User: How can an antibody grip a site that offers exposed backbone, a few hydrophobic side chains and a polar rim? The target is ATPase P from Betaproteobacteria, possibly a single domain of it.

Target sequence: MTVCEFGIIGMRDEQCLRTVTNAIQDLPGITHVEITLASGRATIEFGTFVSEADIRQAVEDAGFATE

Starting antibody Fv: VH: EVQLLESGGGLEQPGGSLRLSCVVSGFTISAPHLNWVRQAPGKGLEWVAIILYRSGRTYHADSVKGRFTISRDDSKNTLFLQMNNLRAEDTAVYYCTTEYRISRYQLNYFWGQGTLVTVSS VL: DIVMTQSPLSLPVSPGEPASISCRSTQSFSGSTNIYIDWYLQKPGQSPQLLIYLASNRYSGVPDRFSGSGSGTYFTLKISRVEAEDFGVYYCVQTLDAPWTFGQGTKLEIK

Co-folded model of the target and the binder:
């Protein structure tokens, strides 16, 4: 079980939050997603077959930058 | 309709080599992981190897590490398993399997019919 | 490696009767939003076919007599009324971490 943390830029409301959360949860091997709308901080738990790069790409494909 | 077709199985001597192929047809890959799973005669299922979408990272079971190599050729829509230094315990039906995922609840799993590898003196 | 242990290994059942198969893991899946435990049926001479994914979700086309449940280290596949086409070998598998690990299989057979 691996954990990563990163920032998400451009989430303005609960709909943005739902969009990003679903984009991450649709990846294979995601076990936990925690995202704070106010701070833009994401904490993601995942297994062997997905990486932080995959997670960041899913966020970017959904229309939001990562830092 | 999706079809996975394995080939390349056969009879080989210990220490020999075989290359298995799995030709994938009938879908556009969006985010699949491609796997080999084997089943020795009269035994259960054993995972052999996976190649990950996008990164191309691979993982192999300890029982085959250093001897088998999973790979893919996207231009041919084909998954491979290169099997070197074969042992009698590698005797099994080898299945390729993949998942086509739209979301965590909208997914399809596909399995081939299998190809038999027999390793004996 | 996460070890998956199935019980029973053989389950004689008369058609029309219920059946229950368990699978126990050496690592806990507690606290996970998604539980990467799947159930397969393999009929004689056929490739495995997916029944249940993410511990409790029926795969497309699977009859509603099949149900999966469980959390932590203990998972169950239930068949409410066994039909003739249900006989074969059932496998649980965890697909979260390398290596994937299958249970030993449970042979569901006519009593």

Advisor: It has to cover the hydrophobic surface while giving buried polar groups hydrogen-bond partners. Here that concerns two target loops, around Pro28 and Phe49, and the neighboring strands and helices. Every structure and binding outcome we discuss is computed, not measured. Numbering is sequential along each chain, and the reference is the best design so far.

User: Light-chain Tyr36 packs on Pro28 and Gly29 and hydrogen-bonds to the Gly29 and Ile30 backbone. If we swap tyrosine 36 to tryptophan, should we expect improvement?

Advisor: No, expect no meaningful change, so the reference stays. Tryptophan keeps the packing and the Ile30 bond, suggesting that either ring suits this loop.

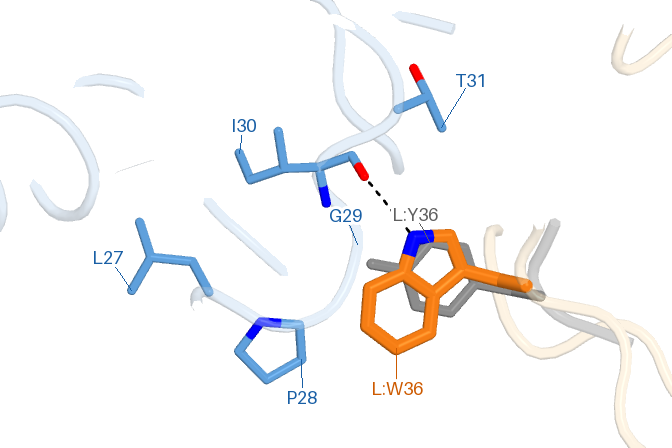
Light-chain tyrosine 36 to tryptophan beside Leu27 through Thr31, with the old side chain gray, the new orange and the target blue. These views use one predicted model apiece and draw its polar contacts as dashes; the text counts only contacts that most of the models share.

User: Heavy-chain Leu52 packs on Phe49, and light-chain Asp97 hydrogen-bonds to Thr48. Does a mutant with leucine 52 to phenylalanine and aspartate 97 to glutamate lose affinity?

Advisor: Yes, predicted affinity falls sharply, and no reliable pose emerges. The larger ring might crowd Phe49, but the two effects cannot be separated.

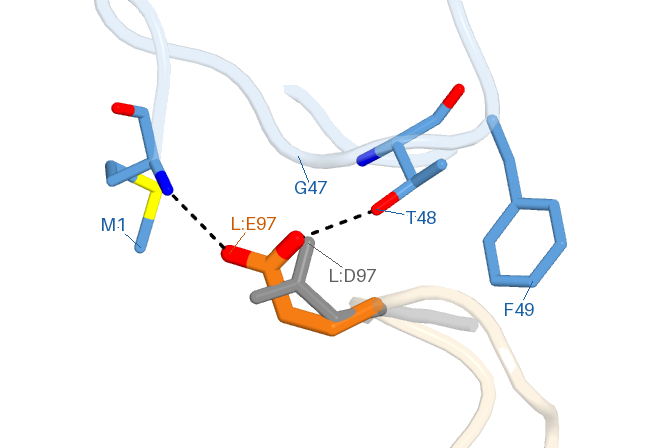
Light-chain aspartate 97 to glutamate, with target Met1, Gly47, Thr48 and Phe49.

User: Heavy-chain Arg104, in CDR-H3, packs on Gln25 and hydrogen-bonds to it, while its backbone bonds to Asp26. Predict the consequence of arginine 104 to tyrosine.

Advisor: Probably much weaker engagement, with the binding pose uncertain. A rigid ring may be a poor substitute for a flexible, positive side chain beside this polar, acidic helix.

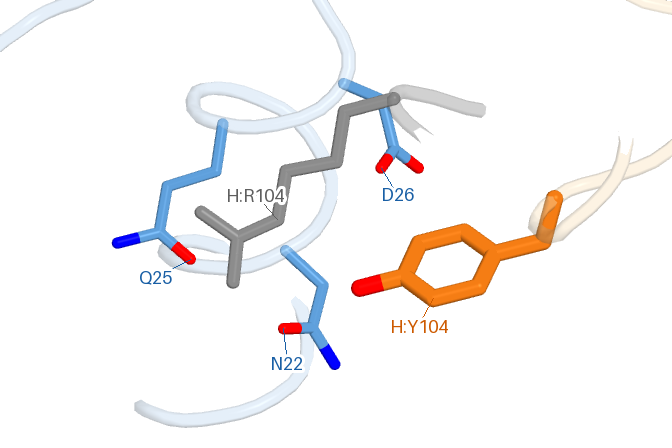
Heavy-chain arginine 104 to tyrosine, laid onto the earlier pose, with target Asn22, Gln25 and Asp26.

User: Heavy-chain Arg54 grazes Gln57 and Asp61, and heavy-chain Ser103 rests on Asp26. Do arginine 54 to isoleucine, serine 103 to proline and, in the same chain, arginine 104 to leucine reduce the hold?

Advisor: Yes, the predicted hold is greatly reduced, with no dependable pose. Removing two positive charges near target aspartates may hurt, and proline could distort CDR-H3.

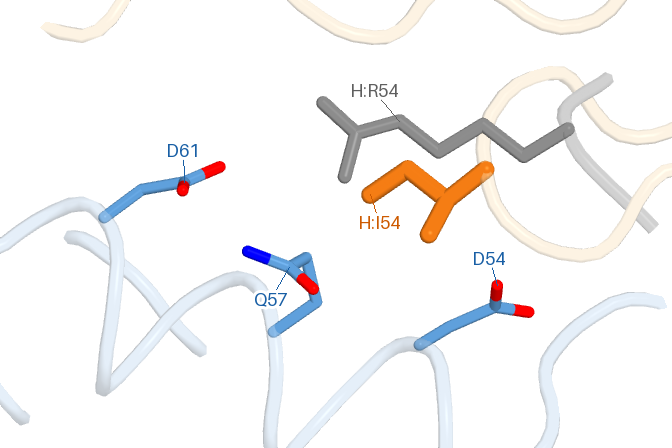
Heavy-chain arginine 54 to isoleucine, with target Asp54, Gln57 and Asp61.

User: Heavy-chain Tyr59 covers Thr48 and Phe49 and bonds to the Thr48 backbone, while light-chain Thr95 brushes Phe49. Should tyrosine 59 to valine with threonine 95 to serine improve binding?

Advisor: No, expect a decline. Ser95 still brushes Phe49, but Val59 has no steady contact, and heavy-chain Trp47 replaces Leu52 against Phe49. Valine is probably too short to fill the ring's place.

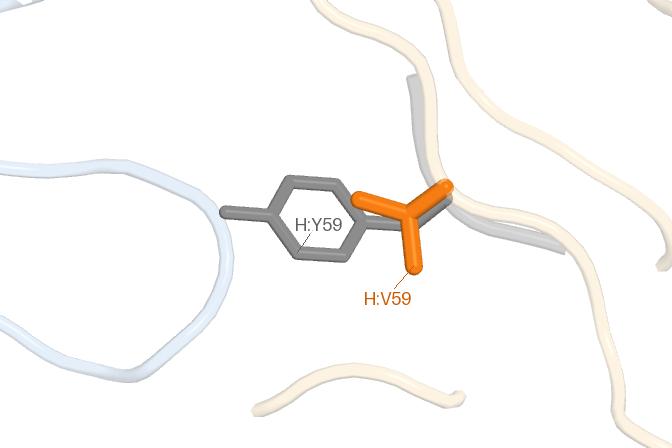
Heavy-chain tyrosine 59 to valine, with the old binder laid onto the new pose and no target residue close enough to draw.

User: Light-chain Phe29, in CDR-L1, has no steady target contact. Does the phenylalanine 29 to tyrosine mutant lose affinity?

Advisor: No, it gains predicted affinity and becomes the reference. Tyr29 makes no steady contact either, so the contacts do not explain the gain.

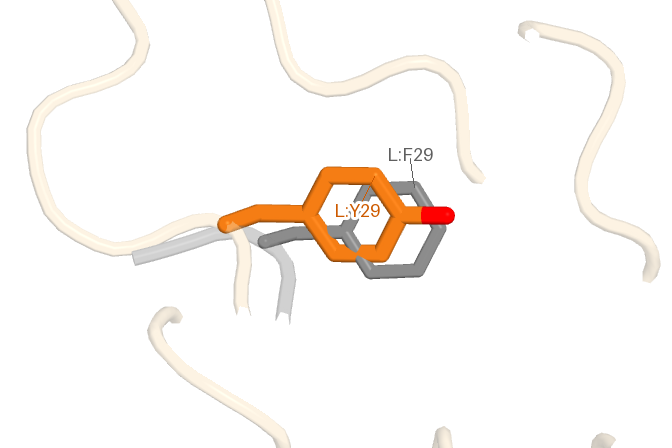
Light-chain phenylalanine 29 to tyrosine, with no target residue close enough to draw.

User: Heavy-chain Tyr53 lacks steady contact, and light-chain Asn34 bonds to the Ile30 backbone. What follows from tyrosine 53 to leucine plus asparagine 34 to threonine?

Advisor: Probably weaker engagement. Leu53 also lacks contact, and Thr34 only skims Ile30 and Thr31. Threonine may be too short for the bond that asparagine's amide makes.

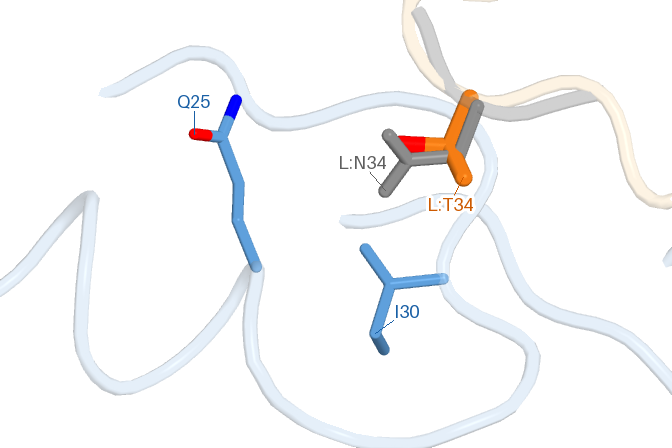
Light-chain asparagine 34 to threonine, with target Gln25 and Ile30.

User: Light-chain Leu96 packs on Met1, Gly29, Thr31 and Gly47, and light-chain Ala98 on Thr48 and Phe49. Both bond to Thr48 through their backbones. Do leucine 96 to asparagine and alanine 98 to methionine, with heavy-chain arginine 54 to isoleucine near Asp54 and Gln57, loosen the hold?

Advisor: Yes, the modelled hold is far weaker, and the pose is unresolved. Asparagine may forfeit hydrophobic packing and methionine may crowd CDR-L3, though neither is isolated.

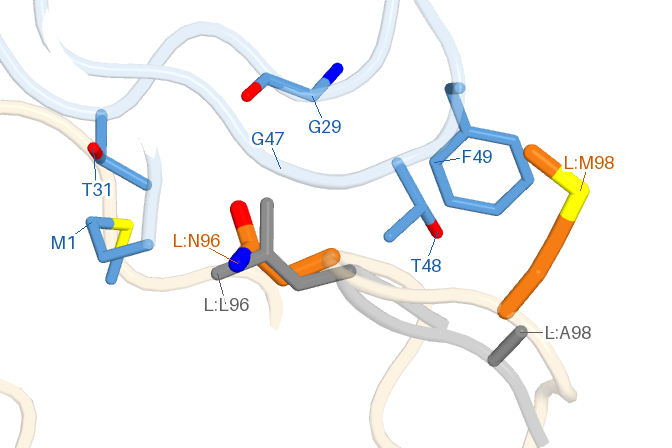
Light-chain leucine 96 to asparagine and alanine 98 to methionine, with target Met1, Gly29, Thr31 and Gly47 through Phe49.

User: Light-chain Trp100 packs on Phe49. If we swap tryptophan 100 to threonine, along with light-chain asparagine 34 to valine at Ile30 and alanine 98 to isoleucine at Thr48, should binding improve?

Advisor: No, expect a steep decline. Ile98 keeps alanine's contacts, but Val34 loses the Ile30 bond and Thr100 hardly reaches Phe49. Heavy-chain Leu52 and Tyr59 also leave Phe49, suggesting that its pocket comes apart.

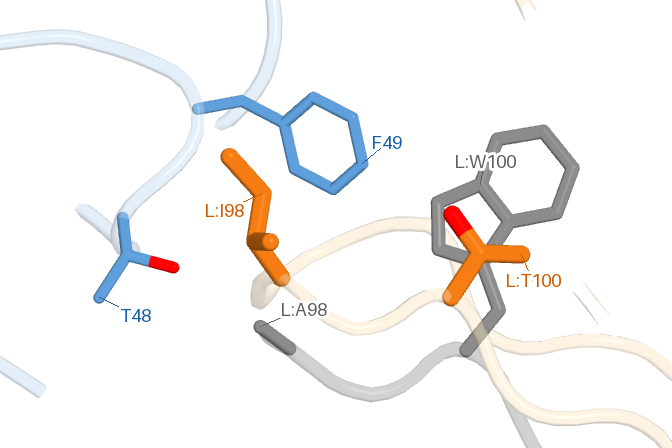
Light-chain alanine 98 to isoleucine and tryptophan 100 to threonine, with target Thr48 and Phe49.

User: Heavy-chain Ile50 packs on Phe49, as Tyr59 does, while Arg54 skims the Asp54 helix. Is affinity lost with heavy-chain isoleucine 50 to phenylalanine, arginine 54 to glutamine and tyrosine 59 to serine?

Advisor: Yes, much of the predicted affinity is lost. Phe50 still meets Phe49, but Gln54 and Ser59 have no lasting contact. Again, a small residue at 59 plausibly leaves the target loop undercovered.

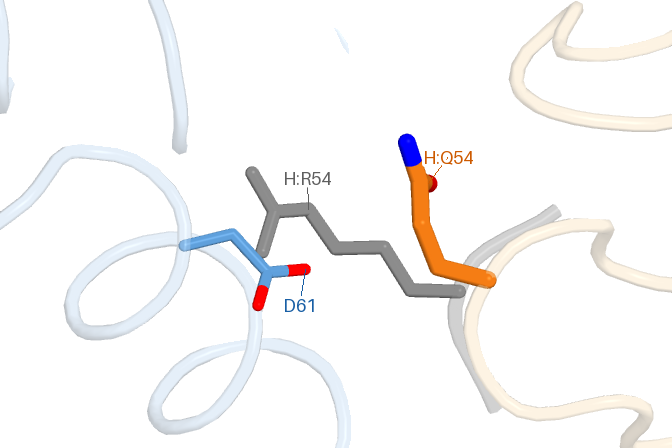
Heavy-chain arginine 54 to glutamine near target Asp61, with the old binder laid onto the new pose.

User: Heavy-chain Leu52 and light-chain Trp100 both flank Phe49. Predict the effect of leucine 52 to proline with tryptophan 100 to tyrosine.

Advisor: Probably weaker engagement. Both replacements still pack on Phe49, so the contacts give no clear cause. Smaller side chains may enclose it less snugly.

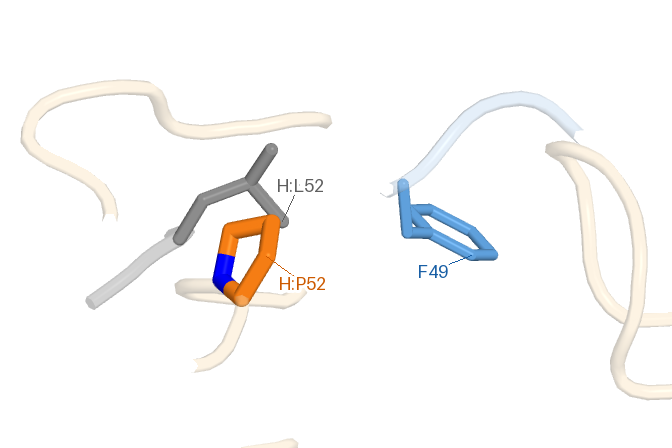
Heavy-chain leucine 52 to proline, with target Phe49.

User: Do heavy-chain isoleucine 50 to proline and leucine 52 to lysine, both Phe49 contacts, reduce the hold?

Advisor: Yes, the predicted hold drops drastically, leaving no trustworthy pose. Proline may disrupt the strand, and lysine would bring charge into a hydrophobic pocket.

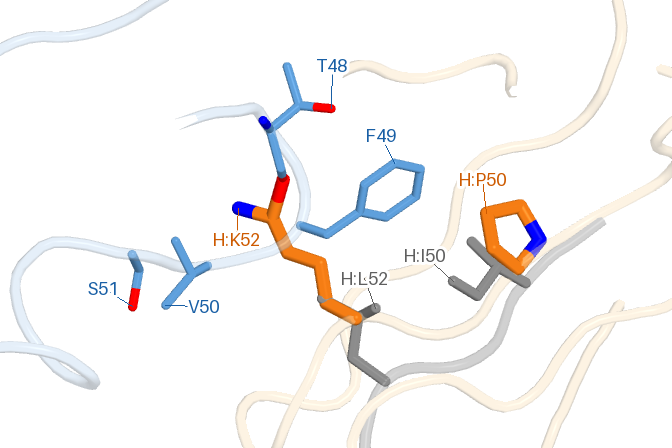
Heavy-chain isoleucine 50 to proline and leucine 52 to lysine, with target Thr48 through Ser51.

User: Light-chain Thr33 pairs backbones with Thr31, and light-chain Asp97 bonds to Thr48. Should we expect improvement from threonine 33 to aspartate with aspartate 97 to glutamate?

Advisor: Yes, improvement is expected, and both swaps enter the reference. Asp33 keeps the pairing and adds bonds to Gln25, His32 and the Val33 backbone. Glu97 keeps Thr48 and reaches Gly47 and the Met1 backbone. Both carboxylates seem well placed among hydrogen-bond donors, though their shares are unknown. This also points to phenylalanine 52 as the likelier problem in the earlier glutamate mutant.

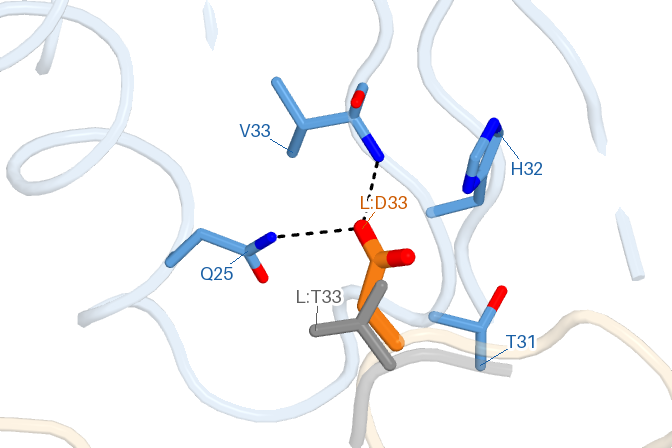
Light-chain threonine 33 to aspartate, with target Gln25, Thr31, His32 and Val33.

User: Heavy-chain His33 lightly touches Pro28 and Phe49, light-chain Gln27 grazes Met1, and light-chain Ser32 grazes Thr31. Do histidine 33 to glycine, glutamine 27 to serine and serine 32 to glycine cost affinity?

Advisor: Yes, predicted affinity falls a long way. None of the replacements holds a contact, and heavy-chain Arg104 loses Gln25. The glycines may loosen the loops beyond the small contacts they remove.

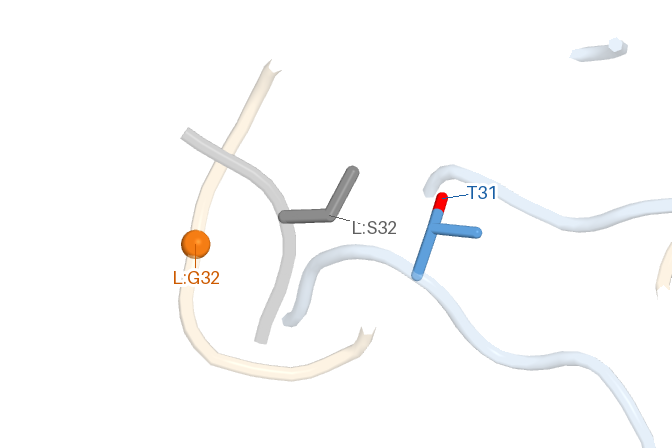
Light-chain serine 32 to glycine, with target Thr31.

User: Heavy-chain Pro32 has no steady contact, heavy-chain Ser103 now just brushes Asp26, and light-chain Tyr36 lies along Pro28 through Thr31. What do proline 32 to tryptophan, serine 103 to lysine and tyrosine 36 to tryptophan do to engagement?

Advisor: They probably strengthen it, and all are kept. Lys103 packs on Asp26, where positive charge should suit. Trp32 makes no steady contact, though neighboring His33 now packs on Pro28. Trp36 covers Pro28 and Gly29 and bonds to Ile30. Since it changes little alone in the starting design, the heavy-chain swaps may matter more.

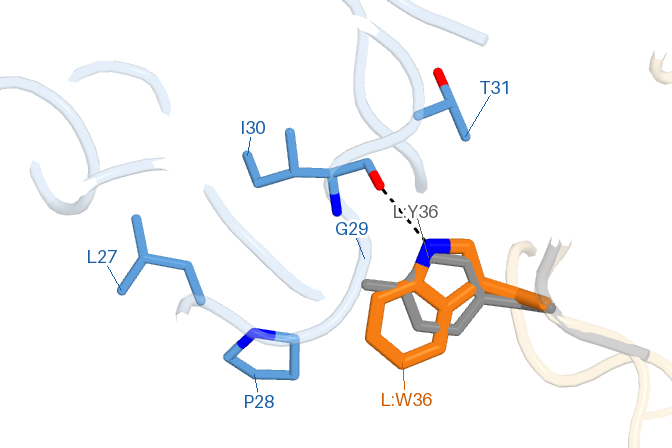
Light-chain tyrosine 36 to tryptophan, with target Leu27 through Thr31.

User: Which design is best overall?

Advisor: That one, predicted to bind far better than the start, with a confidently modelled interface. It carries heavy-chain Trp32 and Lys103 and light-chain Tyr29, Asp33, Trp36 and Glu97.

Final sequence: VH: EVQLLESGGGLEQPGGSLRLSCVVSGFTISAWHLNWVRQAPGKGLEWVAIILYRSGRTYHADSVKGRFTISRDDSKNTLFLQMNNLRAEDTAVYYCTTEYRIKRYQLNYFWGQGTLVTVSS VL: DIVMTQSPLSLPVSPGEPASISCRSTQSYSGSDNIWIDWYLQKPGQSPQLLIYLASNRYSGVPDRFSGSGSGTYFTLKISRVEAEDFGVYYCVQTLEAPWTFGQGTKLEIK

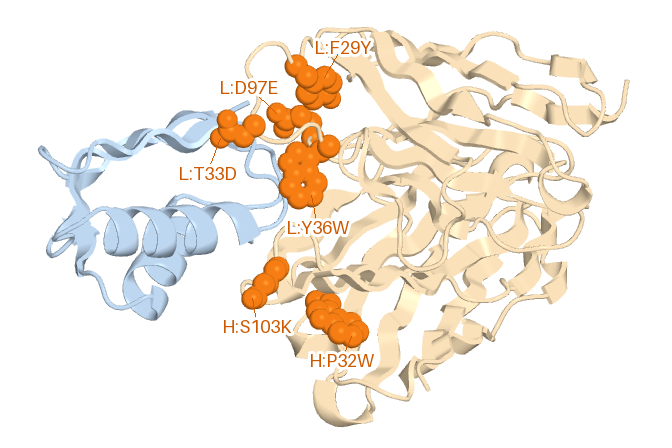
The final complex, with the target pale blue, the binder pale orange and side chains that differ from the start as orange spheres.

User: What does this target want from a binder?

Advisor: The predictions favor a hydrophobic enclosure for Phe49, built from heavy-chain Ile50, Leu52 and Tyr59 and light-chain Ala98 and Trp100. Beside it, they favor light-chain Leu96 for packing and tyrosine or tryptophan at light-chain 36 over Pro28. Light-chain Asp33, Asn34 and Glu97 supply hydrogen bonds to exposed backbone and polar side chains. Positive heavy-chain residues suit the acidic helices: Lys103 and Arg104 near Asp26, and Arg54, which forms a salt bridge with Asp61 in the final model.

They disfavor shrinking or charging the Phe49 pocket, shortening light-chain Asn34, replacing those arginines with uncharged residues, and putting glycines at the rim. Most of these warnings rest on combined swaps, so they are firmer for regions than for single positions.